The binder covers a surface of a bacterial PadR family transcriptional regulator where helices meet strands and loops, mixing nonpolar patches with charged side chains.

Target sequence: MPKGDFLGEFELFVLLALVHLGEDAYGVTIRQEIERRTDRAVAIGAVYATLARLQDKGLVRHAISEPQPIQGGRARKCFTLTPAGDRALAHTTGMLARMMHGWRPRTQPR

The starting design is a helical, 63-residue minibinder: DDDDEEEEIFDAIFDLVERNRDNPDIYNAAAAALDDDDDESAIRIARRVYRRYDPDVYRRLFA

Here is the predicted structure of the unmutated complex.
Amino acid sequence: MPKGDFLGEFELFVLLALVHLGEDAYGVTIRQEIERRTDRAVAIGAVYATLARLQDKGLVRHAISEPQPIQGGRARKCFTLTPAGDRALAHTTGMLARMMHGWRPRTQPR
Amino acid sequence: DDDDEEEEIFDAIFDLVERNRDNPDIYNAAAAALDDDDDESAIRIARRVYRRYDPDVYRRLFA
């Protein structure tokens, strides 16, 4: 299996953000979800770059939502996982879980 | 607000990249904006790309 078939760390974060957000996943909400969960500053451009790479791999797709007053009246490009994206996420998290088996952090984040 | 404006710019550059996957000159220029770690620098690149390759978007976002 070529090494280029594995998800990078930020690709993994984006796919997991899509899982958490469901139908509400667009650039701003994806950034906010990753920042909320990781306390890591995230650039909007990085999110879109990652989404483009994931789409090129066939792991995500998008559709335009209807404009809503809550969204400022602008249609938004909303992203979801494809079946291949679901499989890639399961594969990567499964490998991570196996590598983490038996490891416990010595301290926890405060 | 600033997040909505930035998102609109990057959403448009995403469309430009997607539309031009088969044109290396346009694709590489648009992808360079997406690959920049600094949003201000990325927006400067995006402005030049739109001015050259998608004047309608340029007028909407930057005029």
């Amino acid at each position: 299996m070529p090494k280029g078939d594995f998800l990078g760390e930020f690709e993994l974060f984006v796919l997991l953000a899509l899982v958490h957000l469901g139908e509400d996943a667009y650039g701003v909400t994806i950034r906010q979800e990753i920042e909320r969960r990781t306390d890591r500053a995230v650039a909007i451009g990085a999110v879109y770059a990652t989404l483009a790479r994931l789409q090129d791999k066939g792991l995500v797709r998008h559709a335009i939502s209807e404009p809503q007053p809550i969204q400022g009246g602008r249609a938004r490009k909303c992203f979801t996982l494809t079946p291949a994206g679901d499989r890639a996420l399961a594969h990567t998290t499964g490998m991570l879980a196996r590598m983490m088996h038996g490891w416990r952090p010595r301290t926890q984040p405060r | 607000d600033d997040d909505d404006e930035e998102e609109e710019i990057f959403d448009a550059i995403f469309d430009l990249v997607e539309r031009n996957r088969d044109n290396p000159d346009i694709y590489n220029a648009a992808a360079a904006a997406l690959d920049d770690d600094d949003d201000e620098s990325a927006i400067r690149i995006a402005r030049r790309v739109y001015r050259r390759y998608d004047p309608d978007v340029y007028r909407r976002l930057f005029a």

All structures and binding effects here come from computation, not measurement. Each mutant is built from the best design so far and compared with it, and its substitutions are kept only where stated.

Problem: Binder Glu7 pairs with target Arg74 and Arg76, binder Phe14 fills a patch around target Tyr48, and binder Tyr27 grazes target Asp56. In which direction does E7D+F14M+Y27R push binding?

Solution: Downward, in the prediction. Asp7 keeps both salt bridges, but Arg27 has no steady partner and Met14 loses target Leu51, Gln55 and His62. Thinner packing may be responsible.

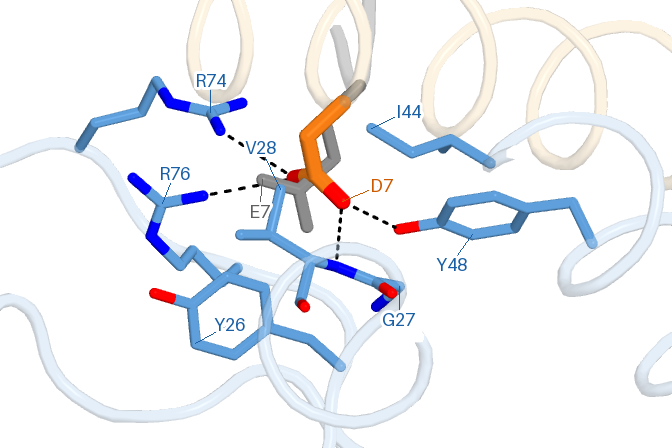
E7D near target Arg74 and Arg76, with the old side chain gray, the new orange and target residues blue. Throughout, dashed lines are the polar contacts of just the one model drawn; the text goes by what most predictions agree on, which may be fewer bonds.

Problem: Binder Glu6 grazes target Ile44, while binder Glu7 also hydrogen-bonds to target Gly27 and Tyr48. Does E6L+E7L bring about stronger binding?

Solution: Yes, stronger binding is predicted, and both are kept. Leu6 grazes target Arg31, and Leu7 rests against target Tyr26, Gly27, Val28 and Arg76. Binder Asp11 takes over the Tyr48 hydrogen bond. Leucine may suit this partly nonpolar surface, though neither substitution is tested alone.

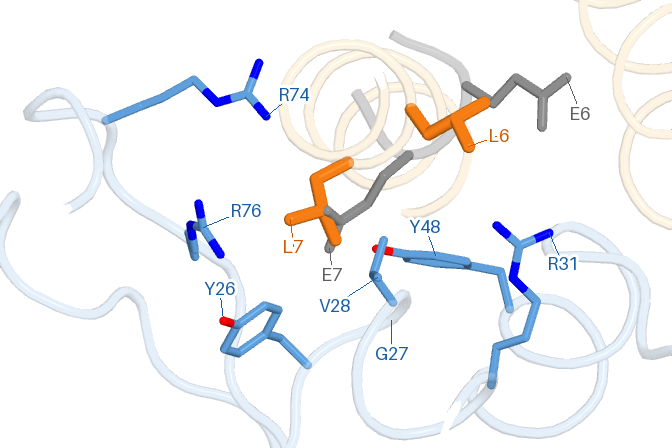
E6L+E7L near target Tyr26, Val28 and Arg31.

Problem: Binder Leu7 lies against target Tyr26 through Val28, and binder Arg21 pairs with target Asp56. Does the L7E+R21K mutant bind less well?

Solution: Yes, less well, as modelled. Lys21 keeps the pairing. Glu7 bridges to target Arg74 and Arg76 but leaves Tyr26 and Gly27, and binder Glu8 loses its salt bridge. These trades do not clearly explain the decline.

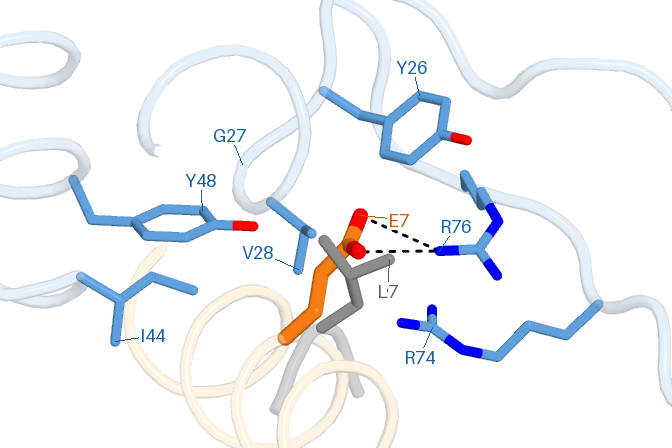
L7E near target Val28, Arg74 and Arg76.

Problem: Binder Tyr27 now has no steady contact, and binder Leu34 touches target Gly45, Tyr48 and Ala49. Would swapping in Y27H+L34M be an upgrade?

Solution: No, a predicted downgrade. His27 also lacks a partner, while Met34 keeps the packing and adds a backbone hydrogen bond to target Ala46. The contacts leave the loss unexplained.

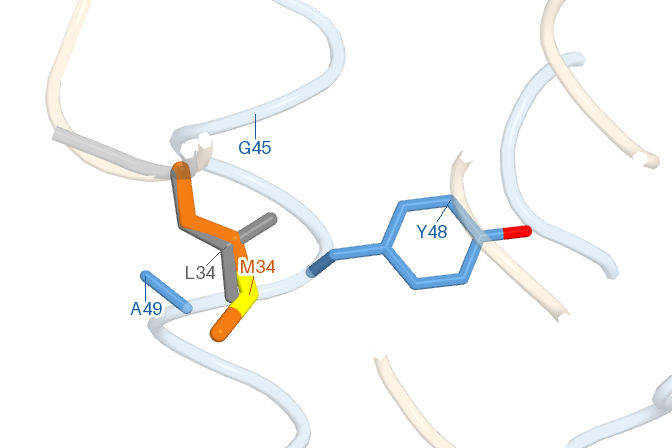
L34M near target Gly45, Tyr48 and Ala49.

Problem: Binder Val17 makes no lasting target contact, and binder Leu34 sits as before. Does V17A+L34M compromise recognition?

Solution: No, computed recognition improves, and both are kept. Ala17 has no steady partner, and Met34 again bonds to target Ala46 through its backbone. Since L34M also appears in the preceding loss, its companion substitution seems to matter, perhaps by changing how the binder's helices settle.

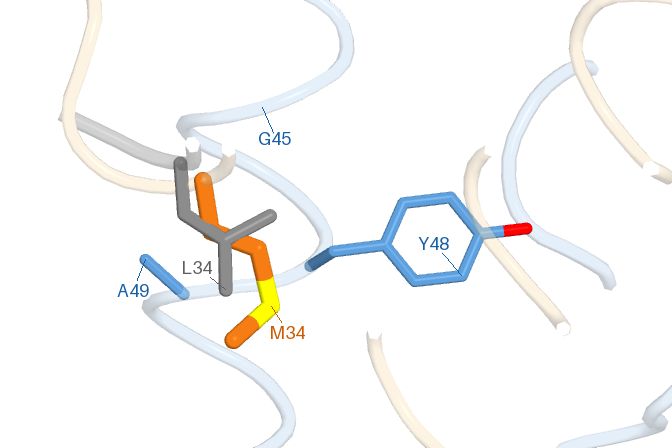
L34M beside target Tyr48 and Ala49.

Problem: Binder Glu18 hydrogen-bonds to target Gln55 and His62, and binder Met34 rests on target Tyr48 and Ala49. Is E18D+M34L an upgrade or a downgrade?

Solution: A large predicted downgrade, with no reliable placement on the target. Aspartate, one carbon shorter, may fall short of glutamate's partners, though the leucine could contribute.

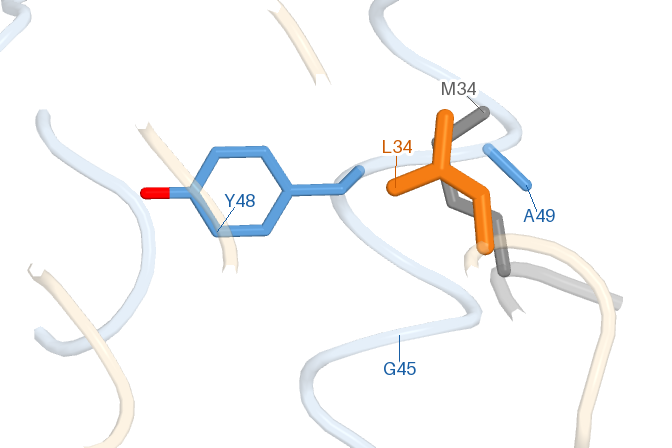
M34L near target Gly45, Tyr48 and Ala49.

Problem: Binder Asp3 touches target Val28 and Gln32. Binder Asp11 hydrogen-bonds to target Tyr48 and the Lys77 backbone, and binder Phe14 lies against both residues. In which direction does D3Y+D11I+F14L push binding?

Solution: Sharply downward in the model, which finds no convincing complex. Isoleucine cannot make aspartate's side-chain hydrogen bonds and leucine offers less surface than phenylalanine, so either may hurt.

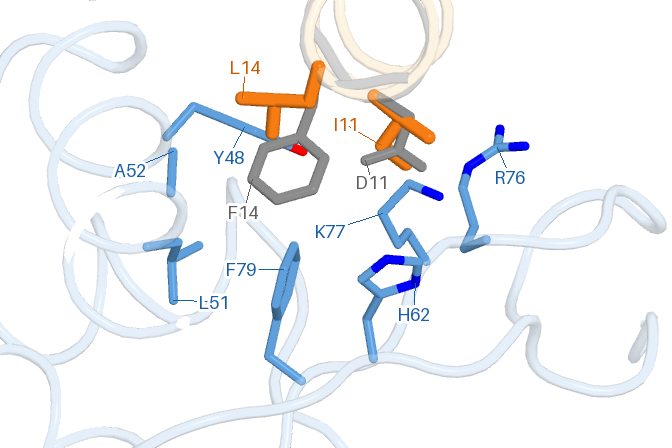
D11I+F14L laid onto the earlier design's pose, near target Tyr48, Lys77 and Phe79.

Problem: Binder Asp3 hydrogen-bonds to target Gln32, as binder Glu18 does to target Gln55 and His62. Does D3E+E18M bring about stronger binding?

Solution: No, predicted binding weakens greatly. Glu3 preserves its contacts, whereas Met18 gives up both hydrogen bonds and leans on target Ala52. That makes position 18 the likelier cause.

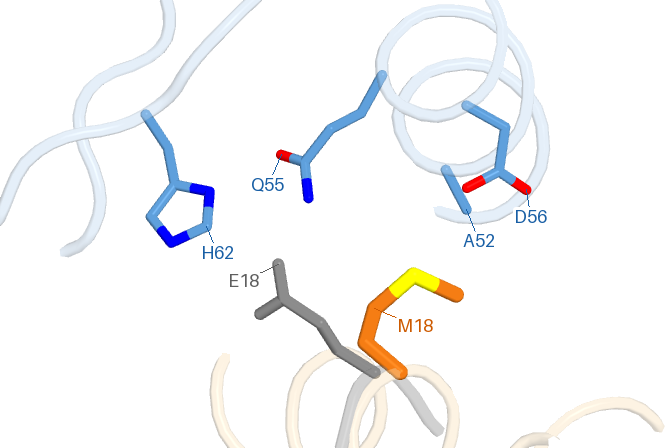
E18M near target Ala52, Gln55 and His62.

Problem: Binder Glu8 pairs with target Arg74, binder Asp37 grazes target Ala43, and binder Asp39 holds target Arg31 and the Ile44 backbone. Does the E8D+D37S+D39E mutant bind less well?

Solution: Yes, far less well, by prediction. Asp8 pairs with target Arg74 and Arg76, and Ser37 still grazes Ala43. Glu39 keeps its salt bridge but loses the backbone hydrogen bond, suggesting that length matters alongside charge.

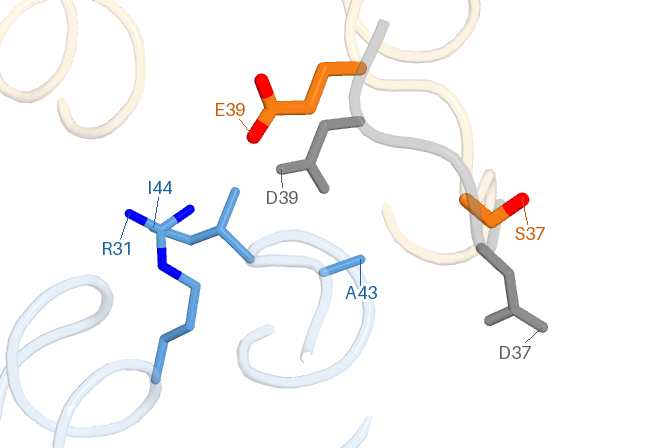
D37S+D39E near target Arg31, Ala43 and Ile44.

Problem: Binder Asp4 pairs with target Arg76, and binder Phe14 spans the patch between target Tyr48 and His62. Would swapping in D4N+F14L be an upgrade?

Solution: No, a computed downgrade. Neutral Asn4 loses the salt bridge. Leu14, like methionine earlier, misses target Leu51, Gln55 and His62, and binder Glu18 loses its His62 bond. Both charge and coverage may count.

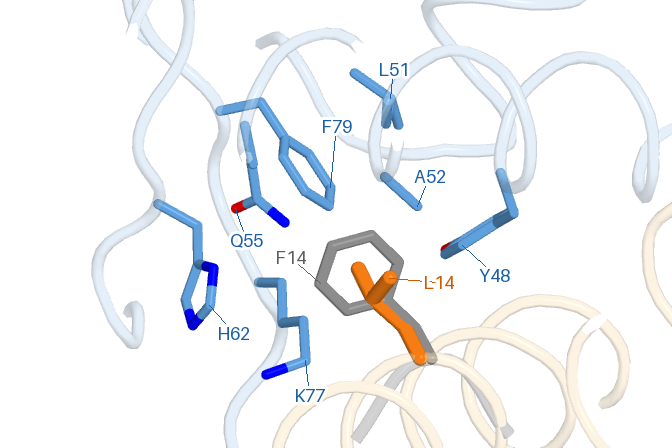
F14L near target Leu51, Gln55 and His62.

Problem: Binder Asp4 holds target Arg76, binder Asp11 holds target Tyr48 and Lys77, and binder Asp35 grazes target Ala49. Does D4L+D11W+D35F compromise recognition?

Solution: Yes, predicted recognition suffers badly, and the binder's position becomes uncertain. Bulky nonpolar groups probably cannot replace acids facing this basic surface.

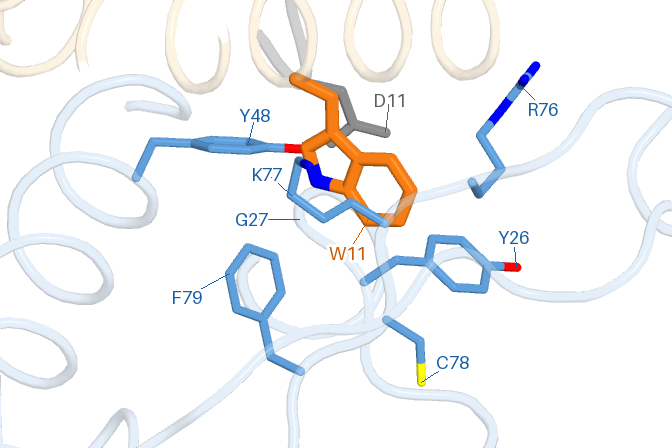
D11W laid onto the earlier design's pose, near target Tyr48, Arg76 and Lys77.

Problem: Binder Leu6 brushes target Val28, Arg31 and Ile44, binder Asp11 bonds to target Tyr48 and Lys77, and binder Asp37 grazes target Ala43. Is L6I+D11N+D37E an upgrade or a downgrade?

Solution: A steep modelled downgrade, without a dependable complex to inspect. Asparagine keeps aspartate's size but drops its charge, a plausible cause that is not tested alone.

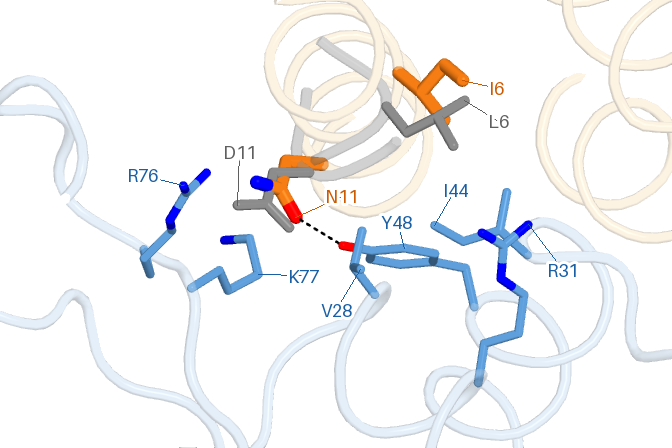
L6I+D11N near target Val28, Tyr48 and Lys77.

Problem: Binder Leu6 makes the same light contacts, and binder Arg60 sits near the like-charged target Arg74. In which direction does L6Q+R60D push binding?

Solution: Far downward, in the prediction, despite removing that repulsion. Asp60 finds no steady partner, Gln6 grazes only target Ile44, and binder Asp3 loses target Val28 and Gln32. The start of the first helix may sit less snugly.

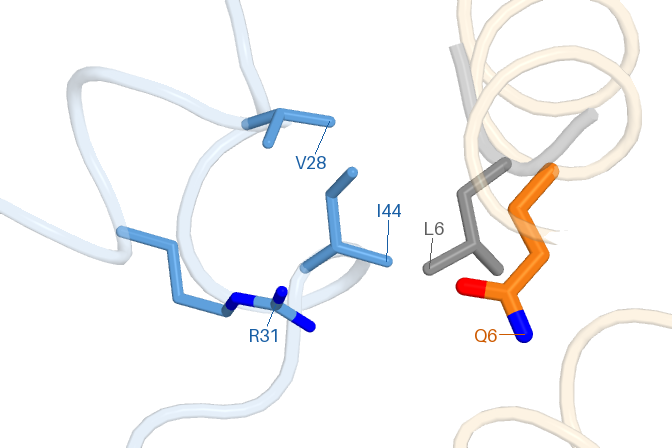
L6Q near target Val28, Arg31 and Ile44.

Problem: Binder Glu8 pairs with target Arg74, binder Ala33 has no steady partner, and binder Asp39 holds target Arg31 and Ile44. Does E8M+A33Q+D39E bring about stronger binding?

Solution: No, much weaker binding is expected, and no trustworthy arrangement emerges. Methionine cannot form the salt bridge, and D39E again accompanies a large loss, so both are suspects.

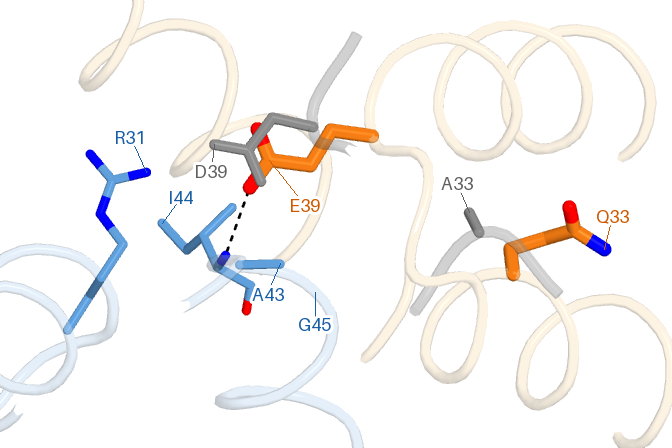
A33Q+D39E near target Arg31, Ile44 and Gly45.

Problem: Binder Leu6 brushes target Val28, Arg31 and Ile44, while binder Met34 contacts target Ala46, Tyr48 and Ala49. Does the L6E+M34L mutant bind less well?

Solution: Yes, far less well in the model, which cannot place it reliably. Both substitutions restore starting residues, suggesting that Leu6, Met34 or both now support the interface.

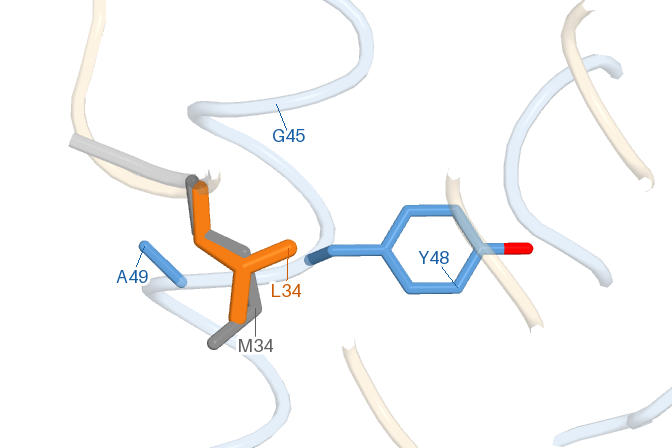
M34L beside target Gly45, Tyr48 and Ala49.

Problem: Binder Leu7 touches target Tyr26, Gly27, Val28 and Arg76, while binder Arg21 and Ile43 currently lack steady contacts. Would swapping in L7E+R21K+I43V be an upgrade?

Solution: Yes, a predicted upgrade, and all are kept. Glu7 pairs with target Arg74 and Arg76, Lys21 pairs with target Asp56, and binder Asp4 shifts to Arg74. Val43 has no steady target contact. Because L7E+R21K loses earlier, the difference presumably lies in I43V, the intervening V17A+L34M, or their combination.

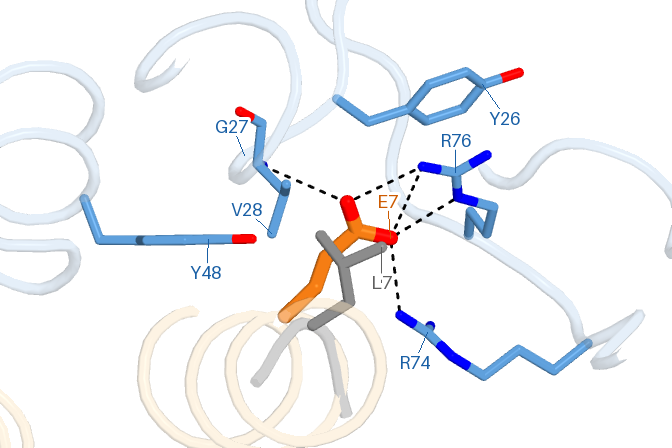
L7E beside target Val28, Arg74 and Arg76.

This last mutant is the best overall. It carries E6L+V17A+R21K+L34M+I43V, has a confidently modelled interface, and is predicted to bind far better than the start.

Final sequence: DDDDELEEIFDAIFDLAERNKDNPDIYNAAAAAMDDDDDESAVRIARRVYRRYDPDVYRRLFA

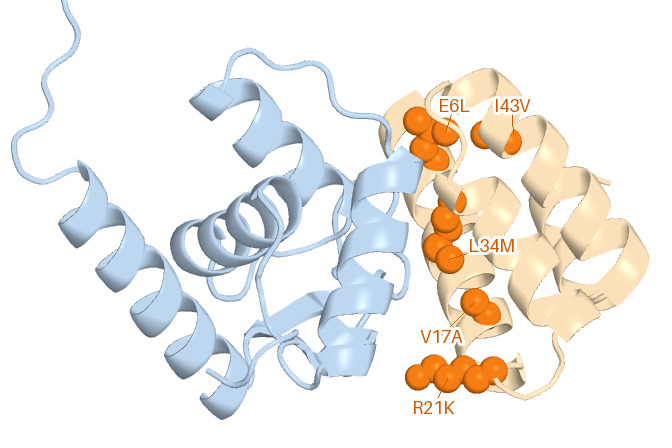
The final complex, with the target pale blue, the binder pale orange and side chains that differ from the start as orange spheres.

The predictions favor a nonpolar center, with binder Phe10, Phe14 and Met34 around target Tyr48, and binder Leu6 against target Ile44. Acids at binder positions 4, 8, 11 and 15 complement the basic patch of target Arg74, Arg76 and Lys77, while binder position 7 takes leucine or glutamate depending on context. At the edges, binder Glu18 reaches target Gln55 and His62, binder Lys21 meets target Asp56, and binder Asp39 fits target Arg31 and the Ile44 backbone.

In the binder, the predictions disfavor replacing Asp11 or Glu18, shrinking Phe14, lengthening Asp39, making position 6 polar, or returning Met34 to leucine. Each warning rests on mutants with several substitutions, so the blame on any single position remains an inference.